How can an antibody cover a patch of oily side chains while also satisfying the charges and backbone groups around it? That is the problem posed by this site on a DUF2797 domain-containing protein from Bacillales, where strands and loops set aromatic rings and isoleucines beside lysines and acidic residues.

The target sequence: MLQCPNCRGKDIGKIGSQQYYCWNCFIELSISDNNELAVHQIEADGSLSSLNDLFTDDERRIQW

The starting antibody Fv: VH: EVQLVQSGAEVKKPGSSVKVSCKASGGTFLTYYISWVRQAPGQGLEWMGGIAPVYGTPNYAQKFQGRVTITADESTSTAYMELSSLRSEDTAVYYCARQSTTNGDEPPSWGQGTLVTVSS VL: NFMLTQPHSVSESPGKTVTISCTRSSGSIGDYLVYWYQQRPGSAPTTVIYRNNQRPSGVPDRFSGSIDSSSNSASLTISGLKTEDEADYYCQSPDSHNDEFVFGGGTKLTVL

The predicted pose of the binder on its target:
């Protein structure tokens, strides 16, 4: 199933219609239409900050 | 410290609906994941569904799909759970619980519970 | 879907140590986070262990959590048992297949 690109763990819960959360790393994972994970940090005010540049394209590729 | 305060006990007739509220204080509501958990008399804990207020789209346990509606109101820092078509077996204490999506050192916290009694 | 299996009841004398198991029926327990809740009669649950082995502020250090991959189980260990520890204890872990959270059936701890 879906794995966290940061910790490789499977403790990932769905928190929205296309949004998932890694409860080990506290990062948000959104599935894009190009089969990639968009990685964000949820900020204290609820806004999203991209973490994509911390990962390679291969690390963010969804492997079903 | 985050506190969750739930609405008061309710007595309902079969076939009606109940809406329980869960008001959060002492933290940042948009960064919570709020779960709803029920406990029938003498029984264990049962997860019903949850919502992240930032996204507003709830997730439901399959058992409750079609009867439960979970919503969140950012302006009042309040989550809601509505259960429709009530039956006697829906008599239970309903809890809300909260996890942080920004701070891993915050443990889950629980509301005090809301007793819903379904009787004719 | 999977189950989290707990013993129905355990008992032990004050001052002794008890271990409550939580066995996952499918998937590796080490791939998921485990949470433990204490529920005293008539009260809401409270968190005694989160993220496998972390104690919330105010929870005594005689409470500990652990993971055993070989038996595919988590354990809550309570040492130096006190009569106030008499409660129901539930484990919880996610079911990522159905996007649900699963509770164990609960364990009644009696302190004799």
């Amino acid at each position: 199933m879906l794995q966290c690109p940061n910790c490789r763990g499977k403790d990932i819960g769905k928190i929205g219609s296309q949004q998932y959360y890694c409860w080990n790393c506290f990062i948000e994972l959104s599935i894009s239409d190009n089969n990639e994970l968009a990685v964000h940090q949820i900020e204290a005010d609820g806004s999203l900050s991209s973490l994509n540049d911390l990962f390679t394209d291969d690390e963010r590729r969804i492997q079903w | 410290e985050v506190q969750l305060v739930q609405s008061g006990a309710e007595v309902k007739k079969p076939g009606s609906s109940v809406k329980v509220s869960c008001k959060a204080s002492g933290g940042t509501f948009l960064t919570y994941y709020i779960s709803w958990v029920r406990q029938a008399p003498g029984q264990g804990l049962e997860w019903m569904g949850g919502i992240a207020p930032v996204y507003g789209t709830p997730n439901y346990a399959q058992k409750f799909q079609g009867r439960v509606t979970i919503t969140a109101d950012e302006s009042t820092s309040t989550a809601y759970m509505e259960l429709s078509s009530l039956r006697s077996e829906d008599t239970a204490v309903y809890y809300c619980a909260r996890q942080s999506t920004t701070n891993g050192d915050e443990p889950p916290s629980w509301g005090q519970g809301t007793l819903v009694t379904v009787s004719s | 879907n999977f189950m989290l299996t707990q013993p129905h009841s355990v008992s032990e004398s004050p001052g002794k140590t008890v271990t409550i198991s939580c066995t996952r029926s499918s998937g590796s327990i080490g791939d998921y986070l485990v949470y433990w809740y204490q529920q005293r009669p008539g009260s809401a649950p409270t968190t005694v262990i989160y993220r496998n082995n972390q104690r919330p502020s105010g929870v005594p250090d005689r409470f500990s959590g652990s993971i055993d991959s070989s038996s595919n189980s988590a354990s809550l260990t309570i040492s130096g048992l006190k009569t106030e520890d008499e409660a129901d204890y539930y484990c919880q872990s996610p079911d990522s297949h159905n996007d649900e959270f699963v509770f164990g059936g609960g364990t009644k701890l009696t302190v004799l």

All structures and binding effects here are computed rather than measured, so they may be mistaken. Numbering runs sequentially along each chain and follows no antibody scheme. Antibody residues are marked heavy or light, and unmarked residues belong to the target. The starting design is the current lead until a mutant replaces it.

## Light 33 and 99

What do light Leu33→Tyr and light Asp99→Trp do, where the leucine touches Asp11 and Trp23 and the aspartate touches Lys14? The mutant is predicted to bind worse. It cannot be placed reliably on the target, so crowding by either ring is only a guess.

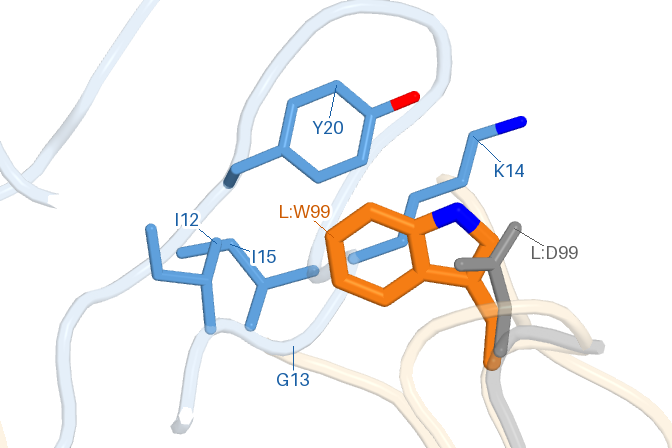
Light Asp99→Trp laid onto the earlier pose near Gly13, Lys14 and Tyr20, with the old side chain gray, the new one orange and target residues blue. These views use one predicted model apiece and draw its polar contacts as dashes; the description keeps to bonds found in a majority of the models.

## Light 32 and 33

Light Tyr32 rests against Lys10, and light Leu33 against Asp11 and Trp23, so what follows from light Tyr32→Gly with light Leu33→Ile? Predicted affinity hardly changes. The ring contact goes, as does the salt bridge from light Asp31 to Lys10. The isoleucine may compensate, adding Asn24 and a backbone hydrogen bond to Asp11.

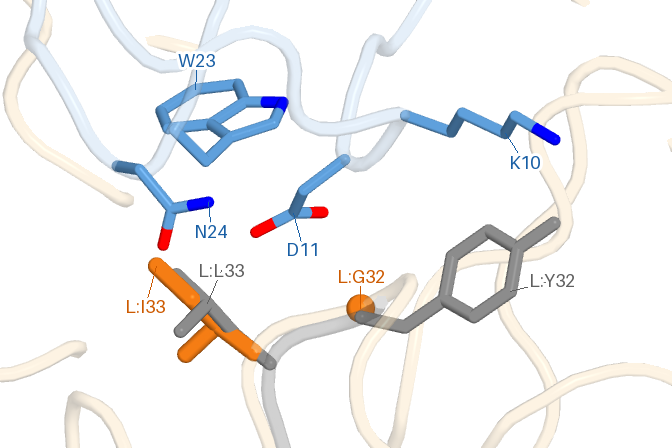
Light Tyr32→Gly and Leu33→Ile with Lys10, Asp11, Trp23 and Asn24.

## Heavy 33 and light 101

What if heavy Tyr33→Arg replaces a ring lying against Ile15 and Trp23, while light Phe101→Asp replaces one that grazes Trp23? Predicted affinity falls, and no dependable pose emerges. Charges probably suit this hydrophobic patch poorly, though either substitution could be responsible.

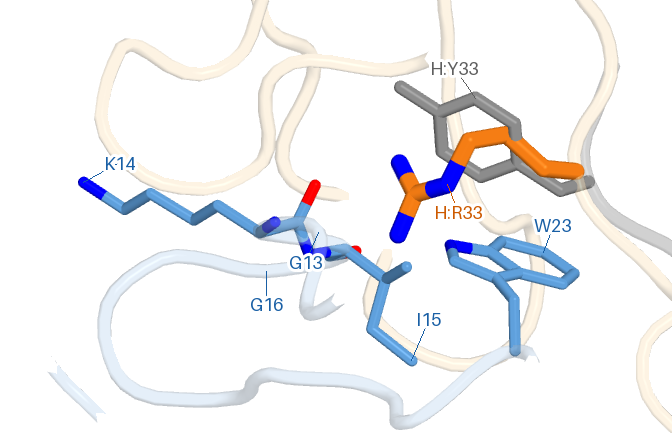
Heavy Tyr33→Arg laid onto the earlier pose near Ile15 and Trp23.

## Heavy 101

In CDR-H3, heavy Thr101 touches Tyr21 and Trp23, and its backbone hydrogen-bonds to Tyr21. How does heavy Thr101→Leu fare? It is predicted to bind better and becomes the current lead. Leucine keeps those interactions and also reaches Ile42, suggesting that a longer, nonpolar side chain fills this oily space more fully.

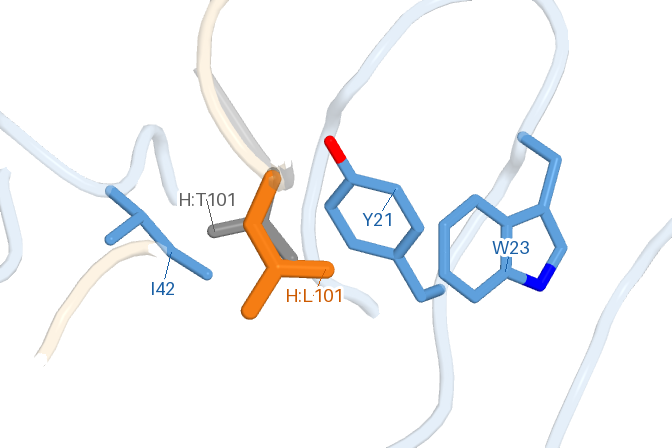
Heavy Thr101→Leu among Tyr21, Trp23 and Ile42.

## Heavy 55 and 101

Heavy Tyr55 covers Ile15, Gly16 and Gln19 and hydrogen-bonds to Glu28, while heavy Leu101 spans Tyr21, Trp23 and Ile42. What comes of heavy Tyr55→Ile with heavy Leu101→Val? Predicted affinity is far lower, and the pose is uncertain. Isoleucine lacks the ring and hydroxyl, and valine has less reach, so both may contribute.

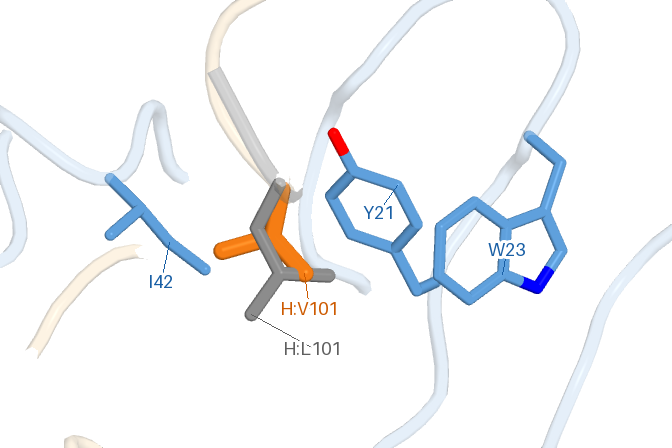
Heavy Leu101→Val beside Tyr21, Trp23 and Ile42.

## Heavy 28

Does heavy Thr28→Tyr matter, at a CDR-H1 position that brushes Ala44? The mutant is predicted to bind about as well as the current lead. Tyrosine also just skims Ala44, so its extra surface apparently goes unused.

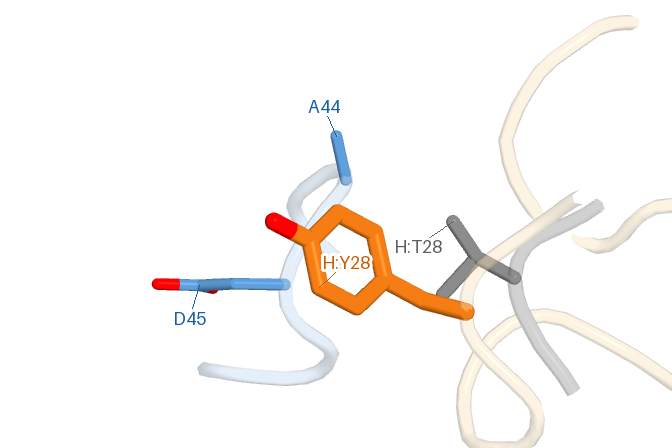
Heavy Thr28→Tyr near Ala44 and Asp45.

## Light 96

What happens when light Ser96→Asn replaces a residue that hydrogen-bonds to the backbone of Lys10 and Ile12? Predicted affinity holds steady. Asparagine loses those bonds and only grazes Met1 and Ile12. Perhaps the bonds are worth little more than bonds to water.

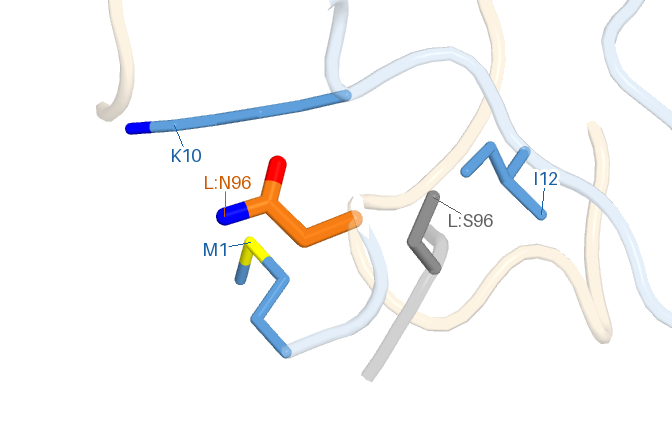
Light Ser96→Asn with Met1, Lys10 and Ile12.

## Heavy 104 and light 31

Heavy Gly104 scarcely reaches Phe26, while light Asp31 forms a salt bridge with Lys10 and a backbone bond with Asp11. How do heavy Gly104→Leu and light Asp31→Arg compare? This mutant is predicted to bind worse. Leucine meets Phe26, but light Arg51 loses that contact. The new arginine bonds to the Arg8 backbone yet sits near the positive Lys10, so repulsion is one plausible cause.

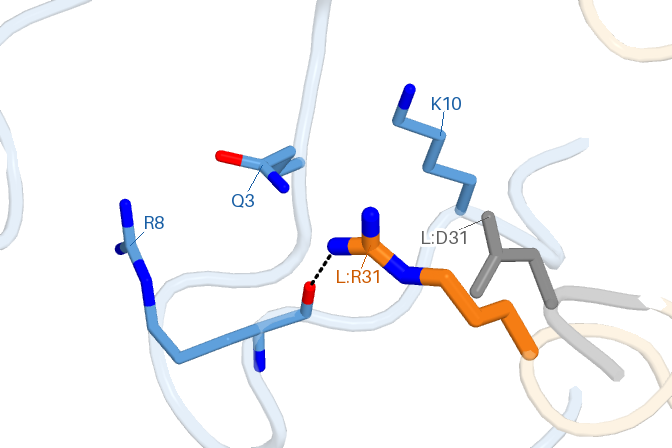
Light Asp31→Arg near Gln3, Arg8 and Lys10.

## Light 33

In the current lead, light Leu33 touches Asp11 and Trp23 and bonds to Asp11 through its backbone. What does light Leu33→Val change? Predicted affinity is much the same. Only the backbone bond remains, which suggests that the leucine side chain contributes little.

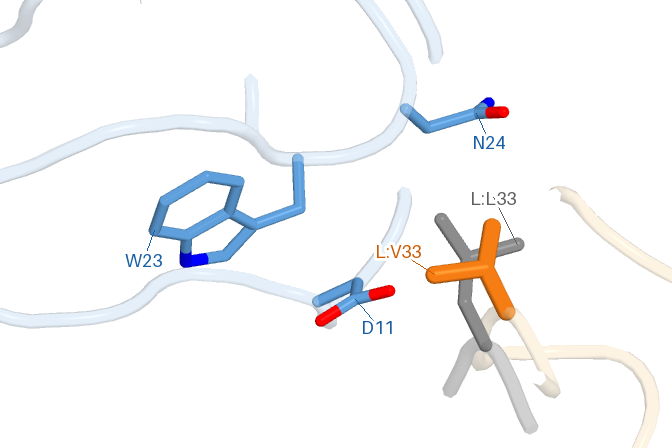
Light Leu33→Val beside Asp11, Trp23 and Asn24.

## Heavy 30 and light 33

What about heavy Leu30→His and light Leu33→Thr, where the first leucine touches Gly46 and the second Asp11 and Trp23? Predicted affinity stays level. Histidine lies against Asp45 and bonds to its backbone, while threonine gives up Trp23 and adds a hydrogen bond to Asp11. Polar gains may offset the lost packing.

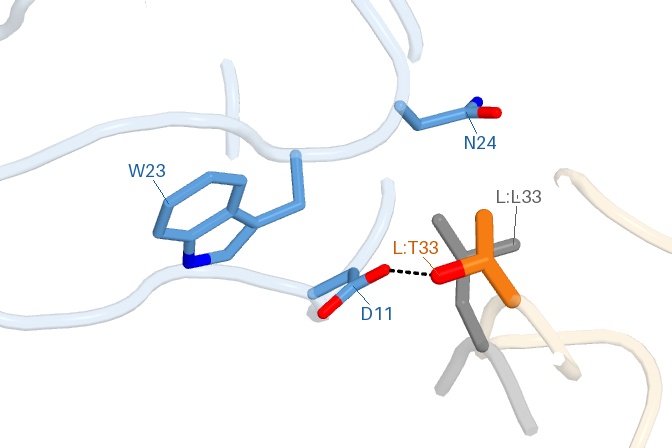
Light Leu33→Thr with Asp11, Trp23 and Asn24.

## Light 32

How much depends on the ring that light Tyr32→Ser takes away from Lys10 and Asp11? The mutant is predicted to bind about equally well. Serine keeps only the Asp11 contact, so covering the flexible lysine seems dispensable.

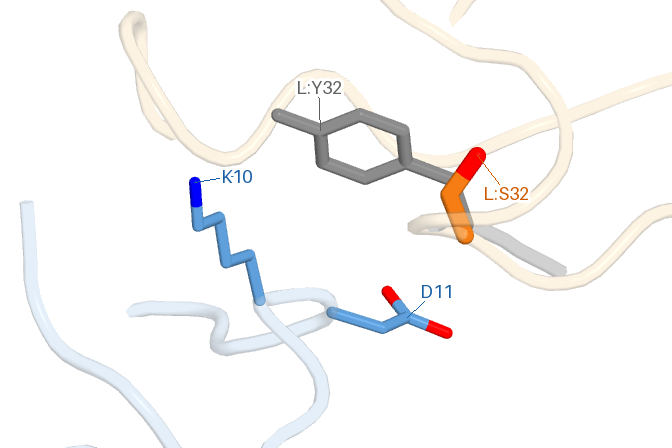
Light Tyr32→Ser next to Lys10 and Asp11.

## Heavy 101 and light 31

With heavy Leu101 against Tyr21, Trp23 and Ile42, and light Asp31 paired with Lys10, what do heavy Leu101→Phe and light Asp31→Thr bring? Predicted affinity falls. Phenylalanine adds Ile15, but heavy Thr102 leaves Ile42, and the light chain loses the salt bridge and hydrogen bonds from its positions 33 and 96. The bulky ring may shift the fit, though its effect cannot be separated from the threonine's.

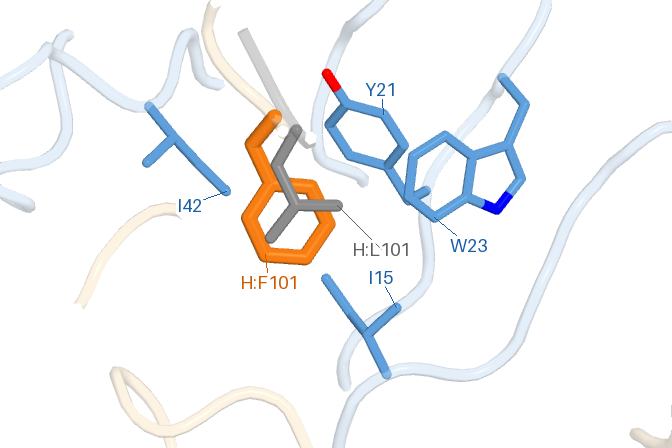
Heavy Leu101→Phe among Ile15, Tyr21, Trp23 and Ile42.

## Heavy 104 and light 94

What results from heavy Gly104→Pro and light Pro94→Ser, at positions that only brush Phe26 and Asp11, respectively? Predicted affinity rises, and both substitutions enter the current lead. Proline settles against Phe26, while serine still hardly reaches Asp11. Added packing and a stiffer CDR-H3 could explain the gain, but neither substitution is tested alone.

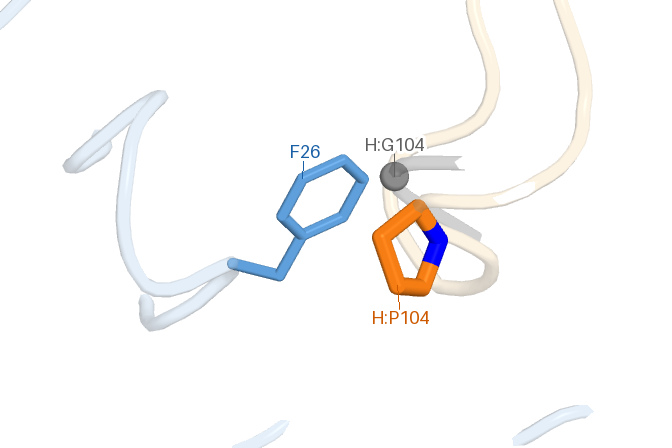
Heavy Gly104→Pro beside Phe26.

## Light 99

In CDR-L3, light Asp99 lies against Lys14. What does reversing its charge with light Asp99→Arg do? The mutant is predicted to bind far worse. Arginine finds no lasting contact with the target, probably because Lys14 repels it.

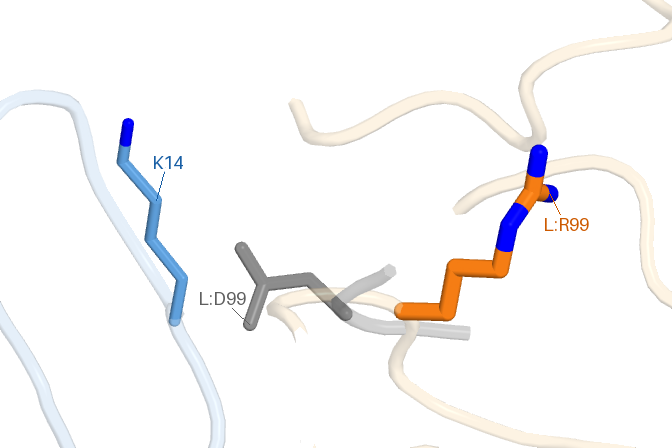
Light Asp99→Arg and Lys14.

## Light 33 and 97

Light Leu33 touches Trp23 and bonds through its backbone to Asp11, whereas light His97 has no stable partner. How do light Leu33→Arg and light His97→Ile fare? Predicted affinity is higher, and both are carried forward. Arginine keeps the old interactions, adding a salt bridge to Asp11 and a hydrogen bond to Asn24. Isoleucine merely grazes Met1, so arginine is the likelier contributor, although it is not tested separately.

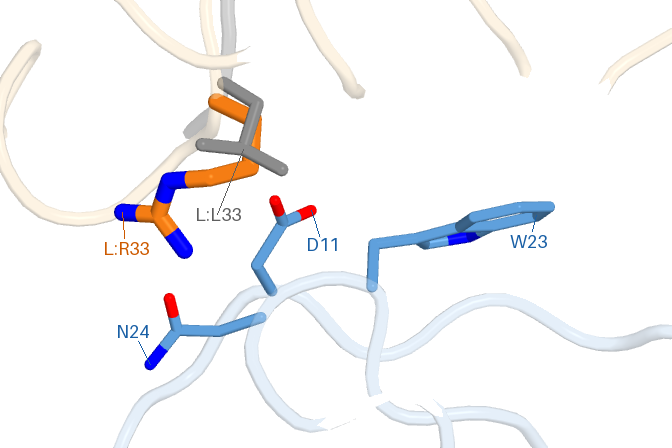
Light Leu33→Arg with Asp11, Trp23 and Asn24.

## Heavy 54

What is the effect of heavy Val54→Leu in CDR-H2, where valine just skims Gly46? The mutant is predicted to bind better and becomes the current lead. Leucine reaches Ile42, and this hydrophobic contact plausibly outweighs heavy Thr57 parting from Ser17.

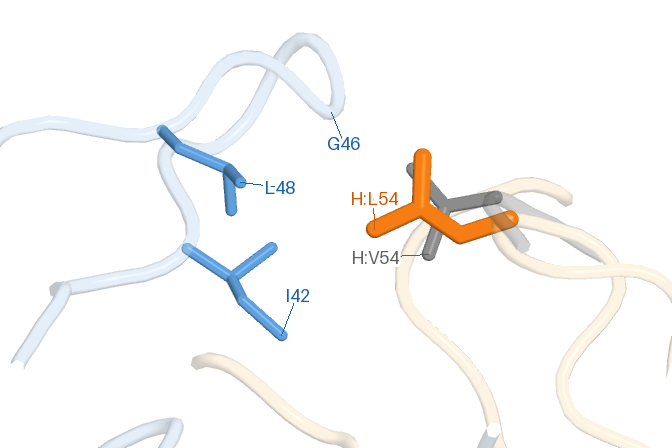
Heavy Val54→Leu near Ile42, Gly46 and Leu48.

## Light 32 and 99

Light Tyr32 covers Lys10 and Asp11, and light Asp99 touches Lys14 and bonds to its backbone. What follows from light Tyr32→Phe with light Asp99→Leu? Predicted affinity is essentially unchanged. Phenylalanine keeps the ring's contacts, and leucine lies along Gly13 and Lys14. Packing may make up for the Lys14 hydrogen bonds lost here and at heavy Asn59, so the negative charge appears optional.

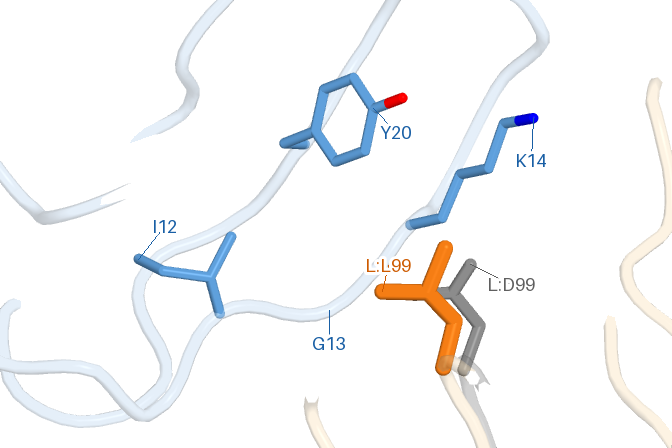
Light Asp99→Leu alongside Ile12, Gly13, Lys14 and Tyr20.

## Heavy 31 and light 99

What if heavy Thr31→Asn alters a contact with Ala44, while light Asp99→Pro alters the one with Lys14? Predicted affinity falls sharply. Asparagine bonds to the backbone of Glu43 and Ala44, but proline trades Lys14 for Gly13, and light-chain contacts rearrange around Lys10, Asp11 and Asn24. Proline may distort CDR-L3, though asparagine could share the blame.

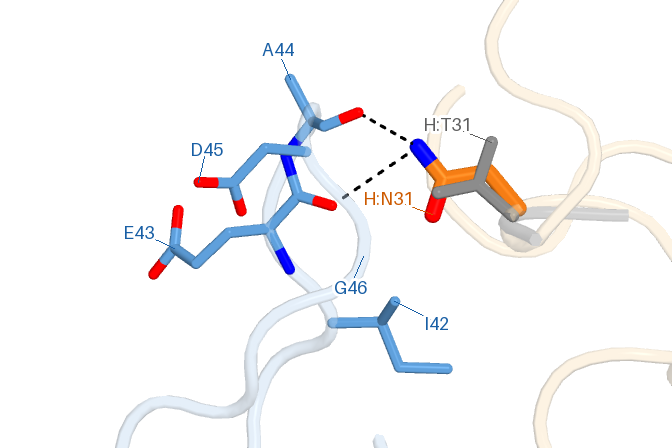
Heavy Thr31→Asn near Glu43, Ala44 and Asp45.

## What does this target want from a binder?

The best design is the lead formed by heavy Val54→Leu. It also carries heavy Thr101→Leu and Gly104→Pro, plus light Leu33→Arg, Pro94→Ser and His97→Ile, and it is predicted to bind far better than the start.

Its sequence: VH: EVQLVQSGAEVKKPGSSVKVSCKASGGTFLTYYISWVRQAPGQGLEWMGGIAPLYGTPNYAQKFQGRVTITADESTSTAYMELSSLRSEDTAVYYCARQSLTNPDEPPSWGQGTLVTVSS VL: NFMLTQPHSVSESPGKTVTISCTRSSGSIGDYRVYWYQQRPGSAPTTVIYRNNQRPSGVPDRFSGSIDSSSNSASLTISGLKTEDEADYYCQSSDSINDEFVFGGGTKLTVL

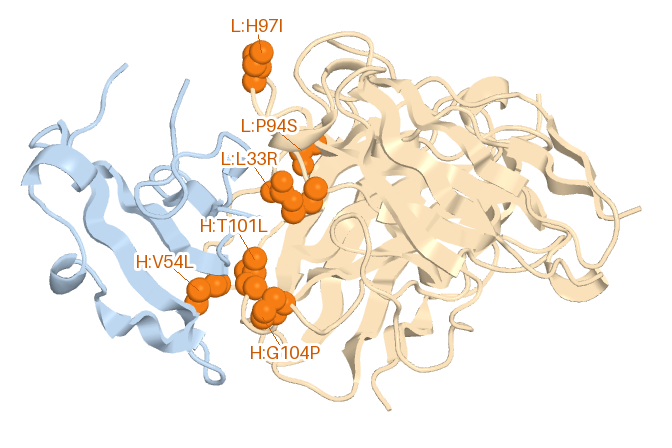
The whole final complex, with the target pale blue, the antibody pale orange and side chains that differ from the start as orange spheres.

The predictions favor a hydrophobic core, with leucines at heavy 54 and 101 reaching Ile42, and proline at heavy 104 against Phe26. Heavy Tyr33 covers Ile15 and Trp23, and heavy Tyr55 combines ring packing with a hydrogen bond to Glu28. At the polar rim they favor arginine at light 33, facing Asp11 and Asn24, and accept aspartate or leucine at light 99, beside Lys14. Heavy 28 and 30 and light 32 and 96 tolerate the substitutions tried.

The clearest thing to avoid is arginine beside Lys14. Paired substitutions also argue, less firmly, against replacing the core tyrosines or light Asp31, against valine or phenylalanine at heavy 101, and against tryptophan or proline at light 99.